A binder for this site has to cover a strip of nonpolar side chains while also accommodating the charged ones around it. The target is a DnaK suppressor protein-like N-terminal domain-containing protein from an unclassified Bacteriovorax. Its helices present valines and leucines among acidic and basic residues, and burying any of those charges without a partner is generally costly.

Target sequence: MDKLKDLIEQRQKLEERIKQLENELKKPLTNDSEENAVEEDNREVLYSLYQVEKENLARVDADINETK

The starting design, a 94-residue minibinder: SAETPIAELSIILDTLEDLLNNGPLTEDTAEEIRQLIRILKFFISPLAARLASGGPPPYSDRYYIIIKLQRQILEDIKEEIKELREEQKRRRDD

Predicted complex (target, then binder):
């Protein structure tokens, strides 16, 4: 079952990255500085990466279910 | 000398475009690569404009986290493609 083990390891890597993305997305912004404009752009990038990784996690979960 | 963040991001973008153009890819992997290319271009464009205007670089801790995440995702894609190429080689040898 080396394939199932590889899928579970891939899932764990995705879960760790998704957790980091969620933690970064929870950080507050203020409306009062130009640093917040840059941080809003970075937040949009982080959110987009989060969506890609959530889609990847869904695919890995489906593959695990097919390999059981 | 060390790579600048914009140079590192440009290398990641070029690598993703090369992978997309030189298949083979599953449709899911190709769509993932297209999404990552769009994200990188959105990330690089304001950075390039800010640097060209002579302003301070926007290299916060969060910026380096984004680069690290992009590199990790790229390495996972490379491994997935390597496995796809080995699977296709086995099918042709049948």
């Amino acid at each position: 079952m080396d394939k199932l083990k590889d899928l579970i390891e891939q899932r764990q890597k995705l879960e760790e990255r998704i957790k980091q993305l969620e933690n970064e997305l929870k950080k507050p912004l203020t409306n009062d500085s130009e640093e917040n404009a840059v941080e809003e752009d970075n937040r949009e990038v982080l959110y987009s990466l989060y969506q890609v990784e959530k889609e990847n996690l869904a695919r890995v979960d489906a593959d695990i279910n097919e390999t059981k | 000398s060390a790579e600048t963040p914009i140079a590192e991001l440009s290398i990641i973008l070029d690598t993703l475009e090369d992978l997309l153009n030189n298949g083979p890819l599953t449709e899911d992997t190709a769509e993932e690569i297209r999404q990552l290319i769009r994200i990188l271009k959105f990330f690089i464009s304001p950075l390039a404009a800010r640097l060209a205007s002579g302003g301070p670089p926007p290299y916060s801790d969060r910026y380096y986290i984004i680069i690290k995440l992009q590199r990790q995702i790229l390495e996972d894609i490379k491994e997935e493609i390597k496995e796809l190429r080995e699977e296709q080689k086995r099918r042709r040898d049948d």

The binder meets the target mainly through helices 2 and 3 and the loop between them. Each design mutates the running best, initially this starting sequence, and is compared with it. All structures and effects on binding described here are computed predictions, with no laboratory measurement behind them.

I39->T, in binder helix 2, is predicted to impair binding severely. The original isoleucine rests against target S48 and L49, whereas with threonine the complex cannot be placed with confidence. Threonine keeps the branch near the backbone but is shorter and carries a hydroxyl, which probably makes it a poor cover for this largely nonpolar spot.

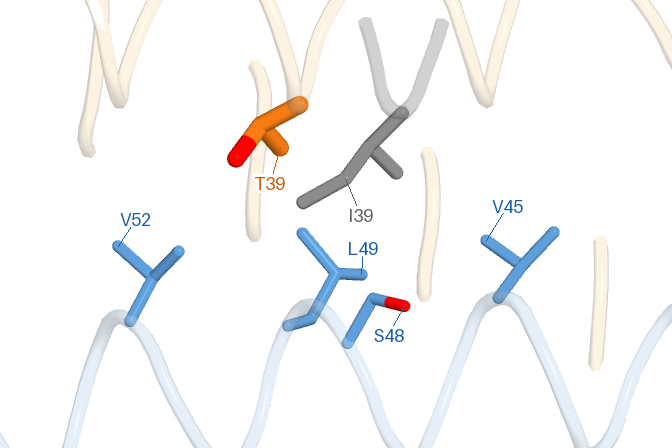
I39->T laid onto the earlier design's pose, with the old side chain in gray, the new one in orange and target V45, S48, L49 and V52 in blue. Each close-up shows one of several predicted models, with close polar atoms joined by dashes; only those that persist from model to model count as bonds in the text.

With I39->L, the prediction is that binding is impaired. Leucine reaches the same target residues, S48 and L49, so the contacts alone do not explain the loss. Since it matches isoleucine in size and nonpolar character, the position of the branch may matter to the fit.

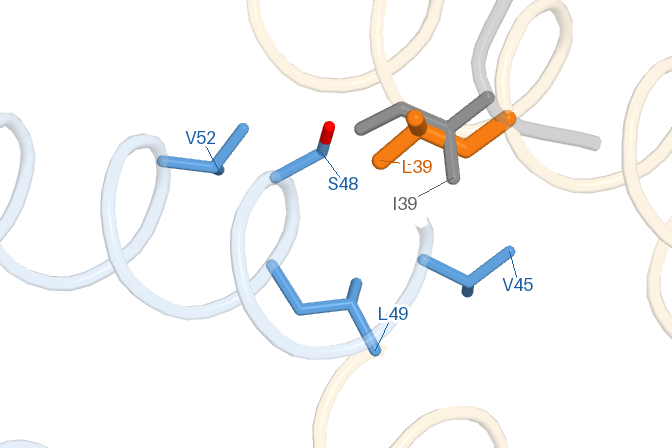
I39->L beside target V45, S48, L49 and V52.

I39->Q is predicted to impair binding greatly. Glutamine leaves target S48 and L49 and hydrogen bonds to target N56 as the pose shifts. Binder D28 loses touch with target R59, and binder E32 no longer bonds to target N56 or lies near E53. A polar amide seems no substitute for isoleucine's packing, and I39 stays.

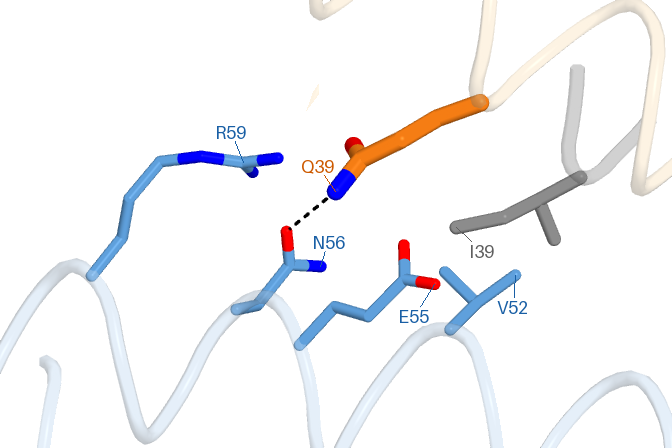
I39->Q near target V52, E55, N56 and R59, with the old binder laid onto the new pose.

Also in helix 2, D28->E leaves predicted binding about the same. Either acid lies against target R59, so the extra methylene preserves both the charge and the partner. Elsewhere, binder R62 comes near the similarly charged target R43. The running best keeps D28.

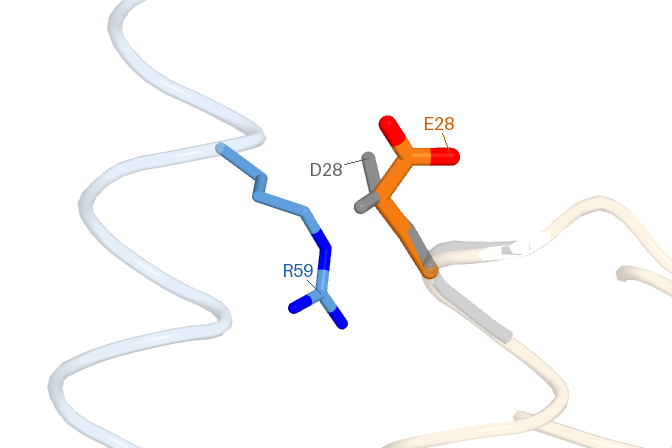
D28->E next to target R59.

In helix 3, D76->V is predicted to impair binding. Aspartate forms salt bridges with target K13 and R17, while valine only grazes R17. Binder R62 also loses its contact with target L46, and binder I73 its contact with target R17. The likely cost is leaving a basic patch without its counter-charge.

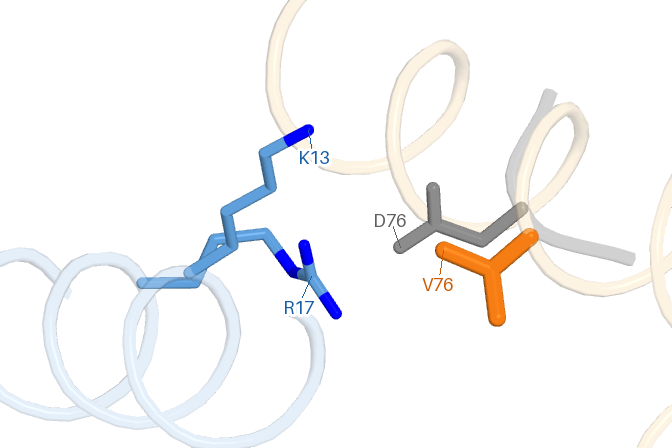
D76->V with target K13 and R17.

For D76->N, the model predicts heavily impaired binding. No reliable pose emerges to replace the one in which aspartate pairs with target K13 and R17. Asparagine has nearly the same shape but is neutral, so together with valine it suggests that the charge is what counts. The contacts do not show why it fares worse than valine. D76 is retained.

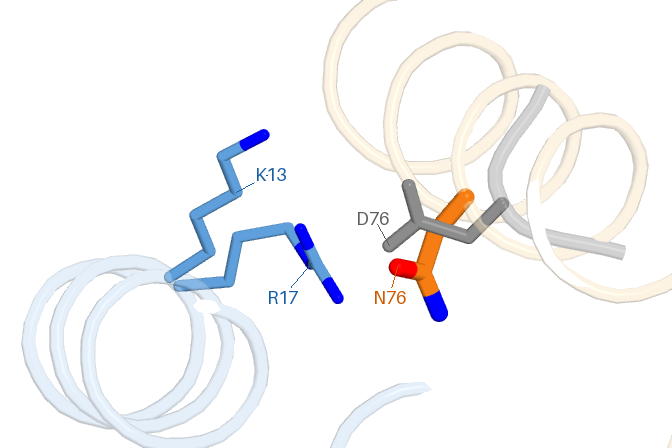
D76->N with target K13 and R17.

I66->M, in helix 3, is predicted to impair binding. Both side chains sit against target N42, V45 and L46, so no lost partner accounts for this. Methionine is more flexible, and it may fill the space less snugly or pay more to be held still. Isoleucine remains.

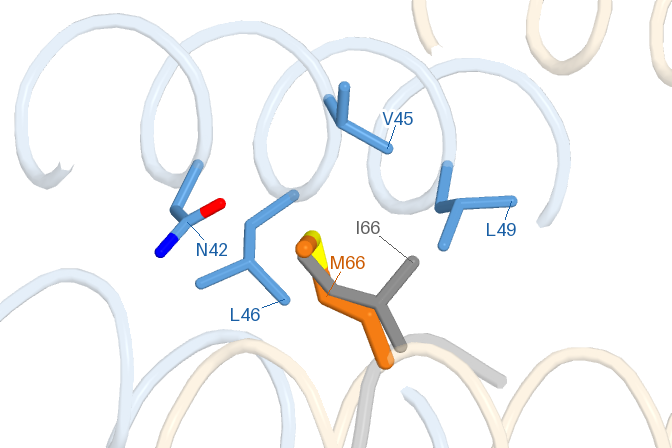
I66->M among target N42, V45, L46 and L49.

Back in helix 2, D28->W makes no appreciable difference to predicted binding. Tryptophan keeps the contact with target R59 and extends to N56, and binder R62 again approaches target R43. With a longer acid and a bulky aromatic both tolerated, this position appears to ask little of its side chain. The mutation is not carried forward.

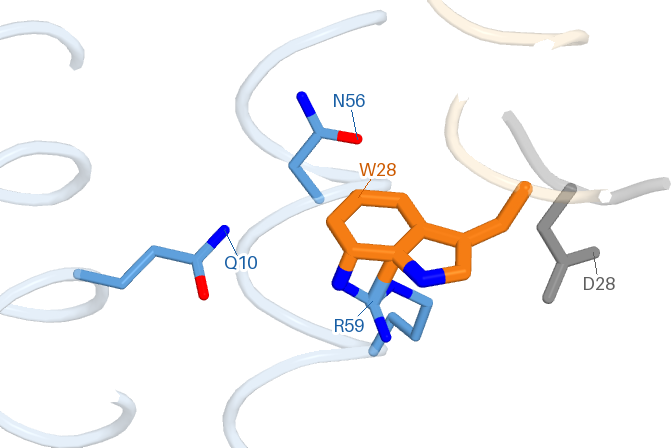
D28->W with target Q10, N56 and R59.

Y63->F, in helix 3, is predicted to improve binding. Tyrosine and phenylalanine each just brush target N42, so the contacts offer no clear explanation. Removing the hydroxyl may spare a polar group from partial burial, or help the binder's own packing. This design becomes the running best.

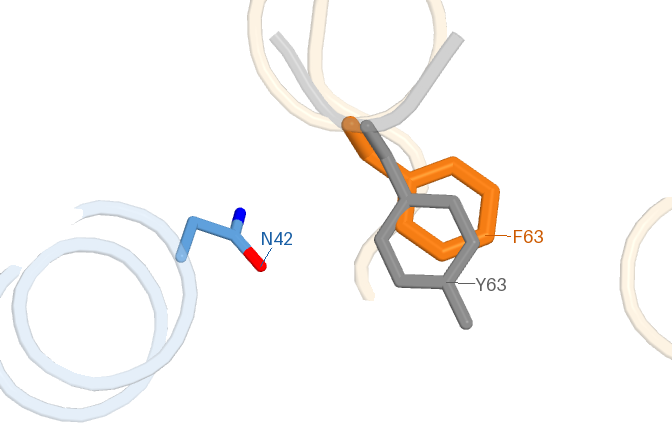
Y63->F beside target N42.

In the loop between helices 2 and 3, P56->A has essentially no predicted effect on binding. Neither residue holds a lasting contact with the target, and the rigidity of proline seems dispensable here. A salt bridge between binder R50 and target D41, present in the running best, disappears without evident cost. P56 is kept.

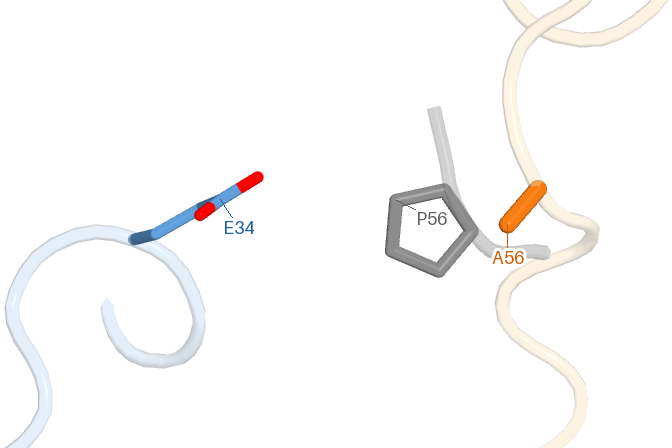
P56->A with target E34.

Predicted binding is also about level after R50->Q in helix 2. Arginine, which lay against target V38 in the starting design, pairs with target D41 in the running best, while glutamine finds no consistent partner. The salt bridge apparently contributes little, as is common for ion pairs that compete with water. Glutamine is not adopted.

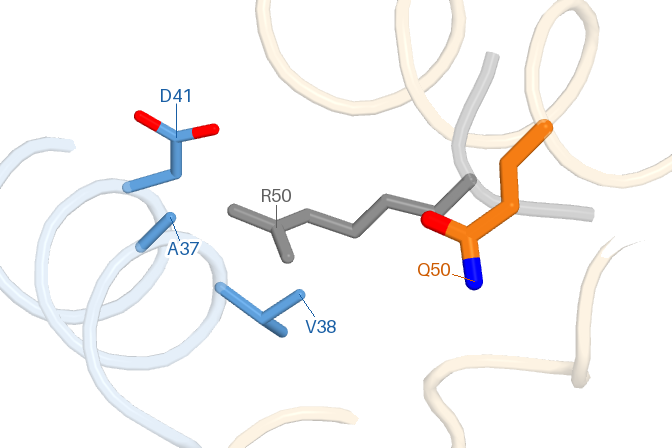
R50->Q near target A37, V38 and D41.

L36->A, in helix 2, is predicted to leave binding roughly unchanged. Leucine only skims target L49 and V52, and alanine loses even that. Binder I39 picks up target V52, binder E83 meets target D6, and binder D28 nears the acidic target D63. Meanwhile binder E32 parts from target E53 and N56, and binder Q70 from target L49. These changes may offset one another, and L36 stays.

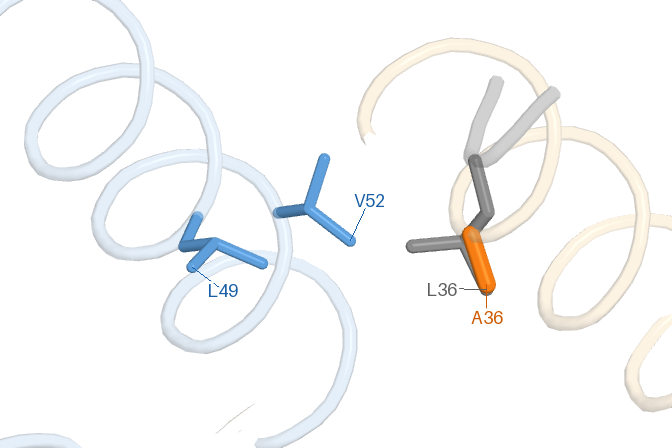
L36->A facing target L49 and V52.

In helix 3, I65->R is predicted to impair binding. Arginine keeps isoleucine's contact with target E24 and adds a salt bridge to it, but also brings its positive charge close to target K27. Elsewhere, binder D28 gains a salt bridge to target R59 while nearing target D63, and binder E31 meets R59. Binder Q35, F42 and L69 lose their contacts with target E55, V45 and R17, respectively. Repulsion and lost packing plausibly outweigh the new ion pairs, so I65 is retained.

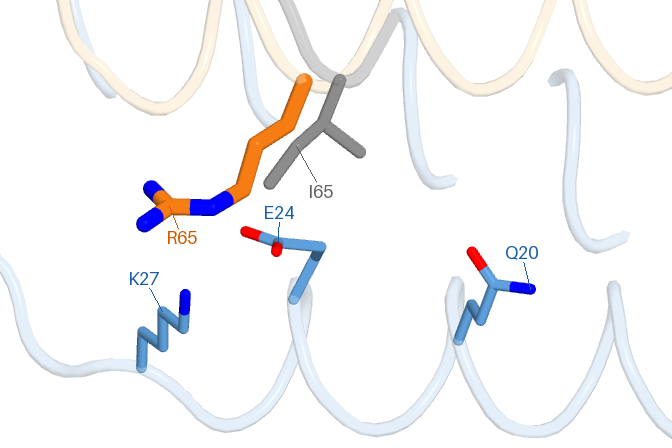
I65->R with target Q20, E24 and K27.

Q35->S, in helix 2, produces little change in predicted binding. Glutamine lies against target V52 and hydrogen bonds to E55, while the shorter serine hardly reaches V52 and makes no such bond. The pairing of binder R50 with target D41 lapses as well. These interactions seem to carry little weight, and the running best keeps Q35.

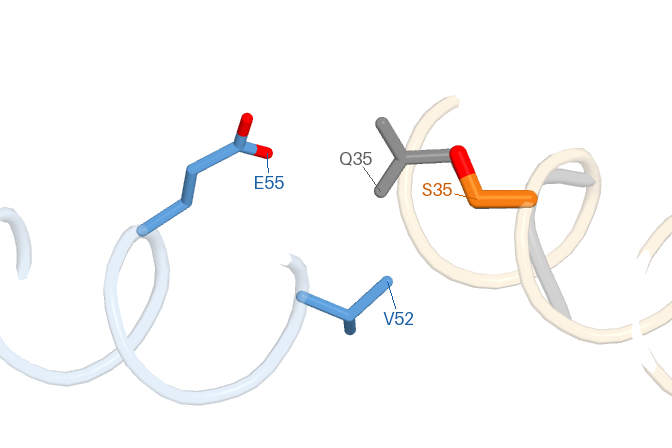
Q35->S with target V52 and E55.

R50->I, in helix 2, is predicted to improve binding. The salt bridge to target D41 gives way to a glancing contact with target V38. Glutamine gave up the same bridge without benefit, so the gain probably comes from isoleucine's nonpolar side chain, although so light a contact explains it only in part. I50 joins F63 in the new running best.

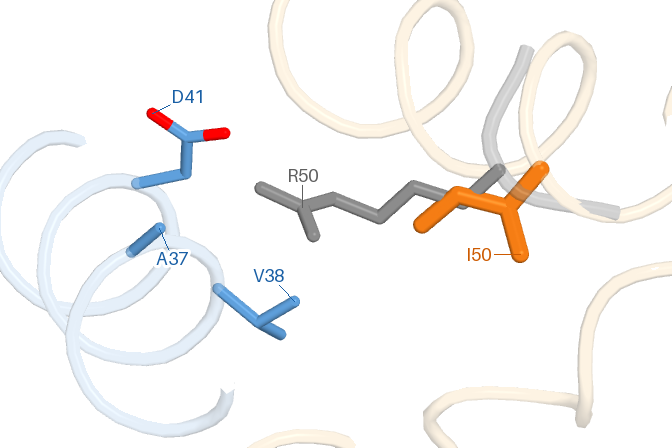
R50->I near target A37, V38 and D41.

With R62->K in helix 3, predicted binding holds about steady. Arginine forms salt bridges with target E24 and E39 and lies along N42 and L46. Lysine keeps all of this except the bridge to E39, which suggests that a positive charge on a long aliphatic stem is sufficient. R62 remains in place.

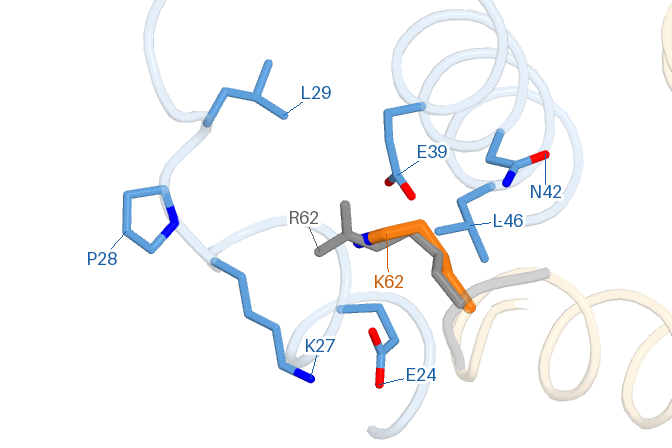
R62->K among target E24, K27, E39, N42 and L46.

I73->M, in helix 3, is predicted to improve binding. Isoleucine sits against target R17 and E53. Methionine keeps E53 but exchanges R17 for the nonpolar L49 and V52. Its longer, unbranched side chain likely reaches hydrophobic surface that isoleucine cannot, a benefit it did not bring at position 66, where the partners stayed the same. The mutation enters the running best.

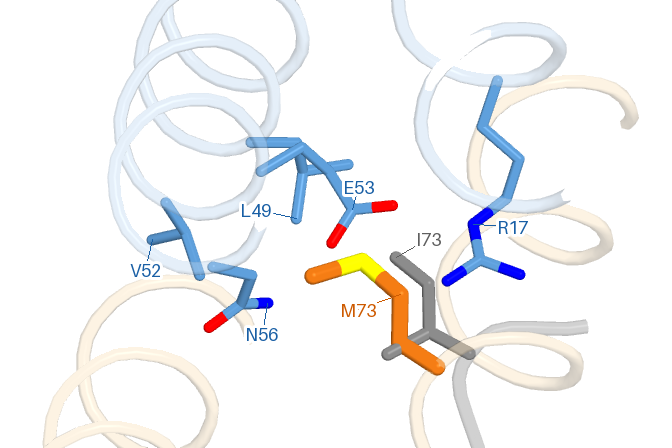
I73->M with target R17, L49, V52, E53 and N56.

Q70->K, in helix 3, is predicted to impair binding. Glutamine rests on target L49, whereas lysine hydrogen bonds to target N42 in a different pose. A full charge may be hard to accommodate beside the leucine, though the changed pose makes it difficult to assign a single cause. Q70 is kept.

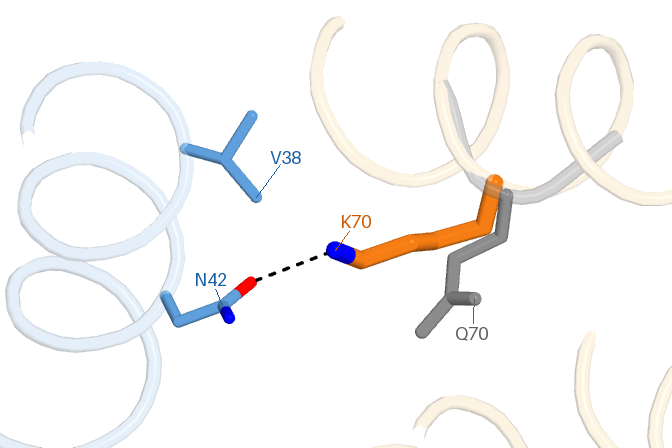
Q70->K near target V38 and N42, with the old binder laid onto the new pose.

The best design overall carries R50->I, Y63->F and I73->M. Its predicted binding is greatly improved over the start, and its interface is modelled with confidence.

Its sequence: SAETPIAELSIILDTLEDLLNNGPLTEDTAEEIRQLIRILKFFISPLAAILASGGPPPYSDRFYIIIKLQRQMLEDIKEEIKELREEQKRRRDD

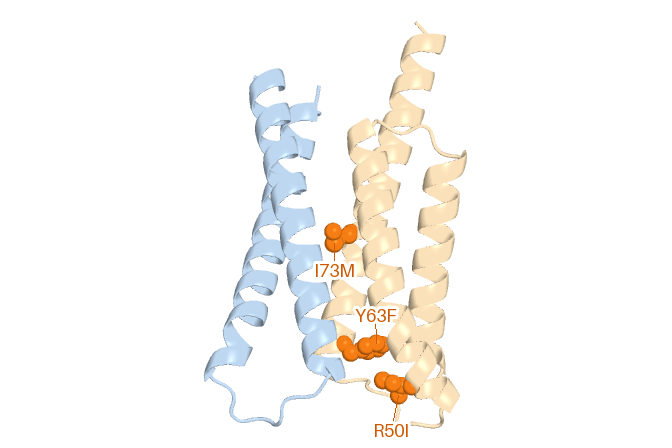
The whole final complex, with the target in pale blue, the binder in pale orange and the side chains that differ from the start as orange spheres.

The predictions favor a binder that covers the target's V45, L46, L49 and V52 with well-fitted nonpolar side chains. Isoleucine is preferred at binder position 39, against target S48 and L49, and at 66, against target N42, V45 and L46. Methionine suits position 73, where it reaches target L49 and V52. Binder F42, F43 and L69 also cover this surface, but were not varied. Where contact is light, the predictions favor isoleucine at binder position 50 and phenylalanine at 63.

Among the charges, the clearest preference is for aspartate at binder position 76, facing target K13 and R17. At 62, either arginine or lysine pairs with target E24, and positions 28, 35, 36 and 56 tolerate the replacements tried. The predictions argue against making position 39 polar or moving its branch, putting methionine at 66, neutralizing 76, and adding a positive charge at 65, near target K27, or at 70, beside target L49. A new salt bridge or hydrogen bond is not expected to help if it comes at the expense of existing packing.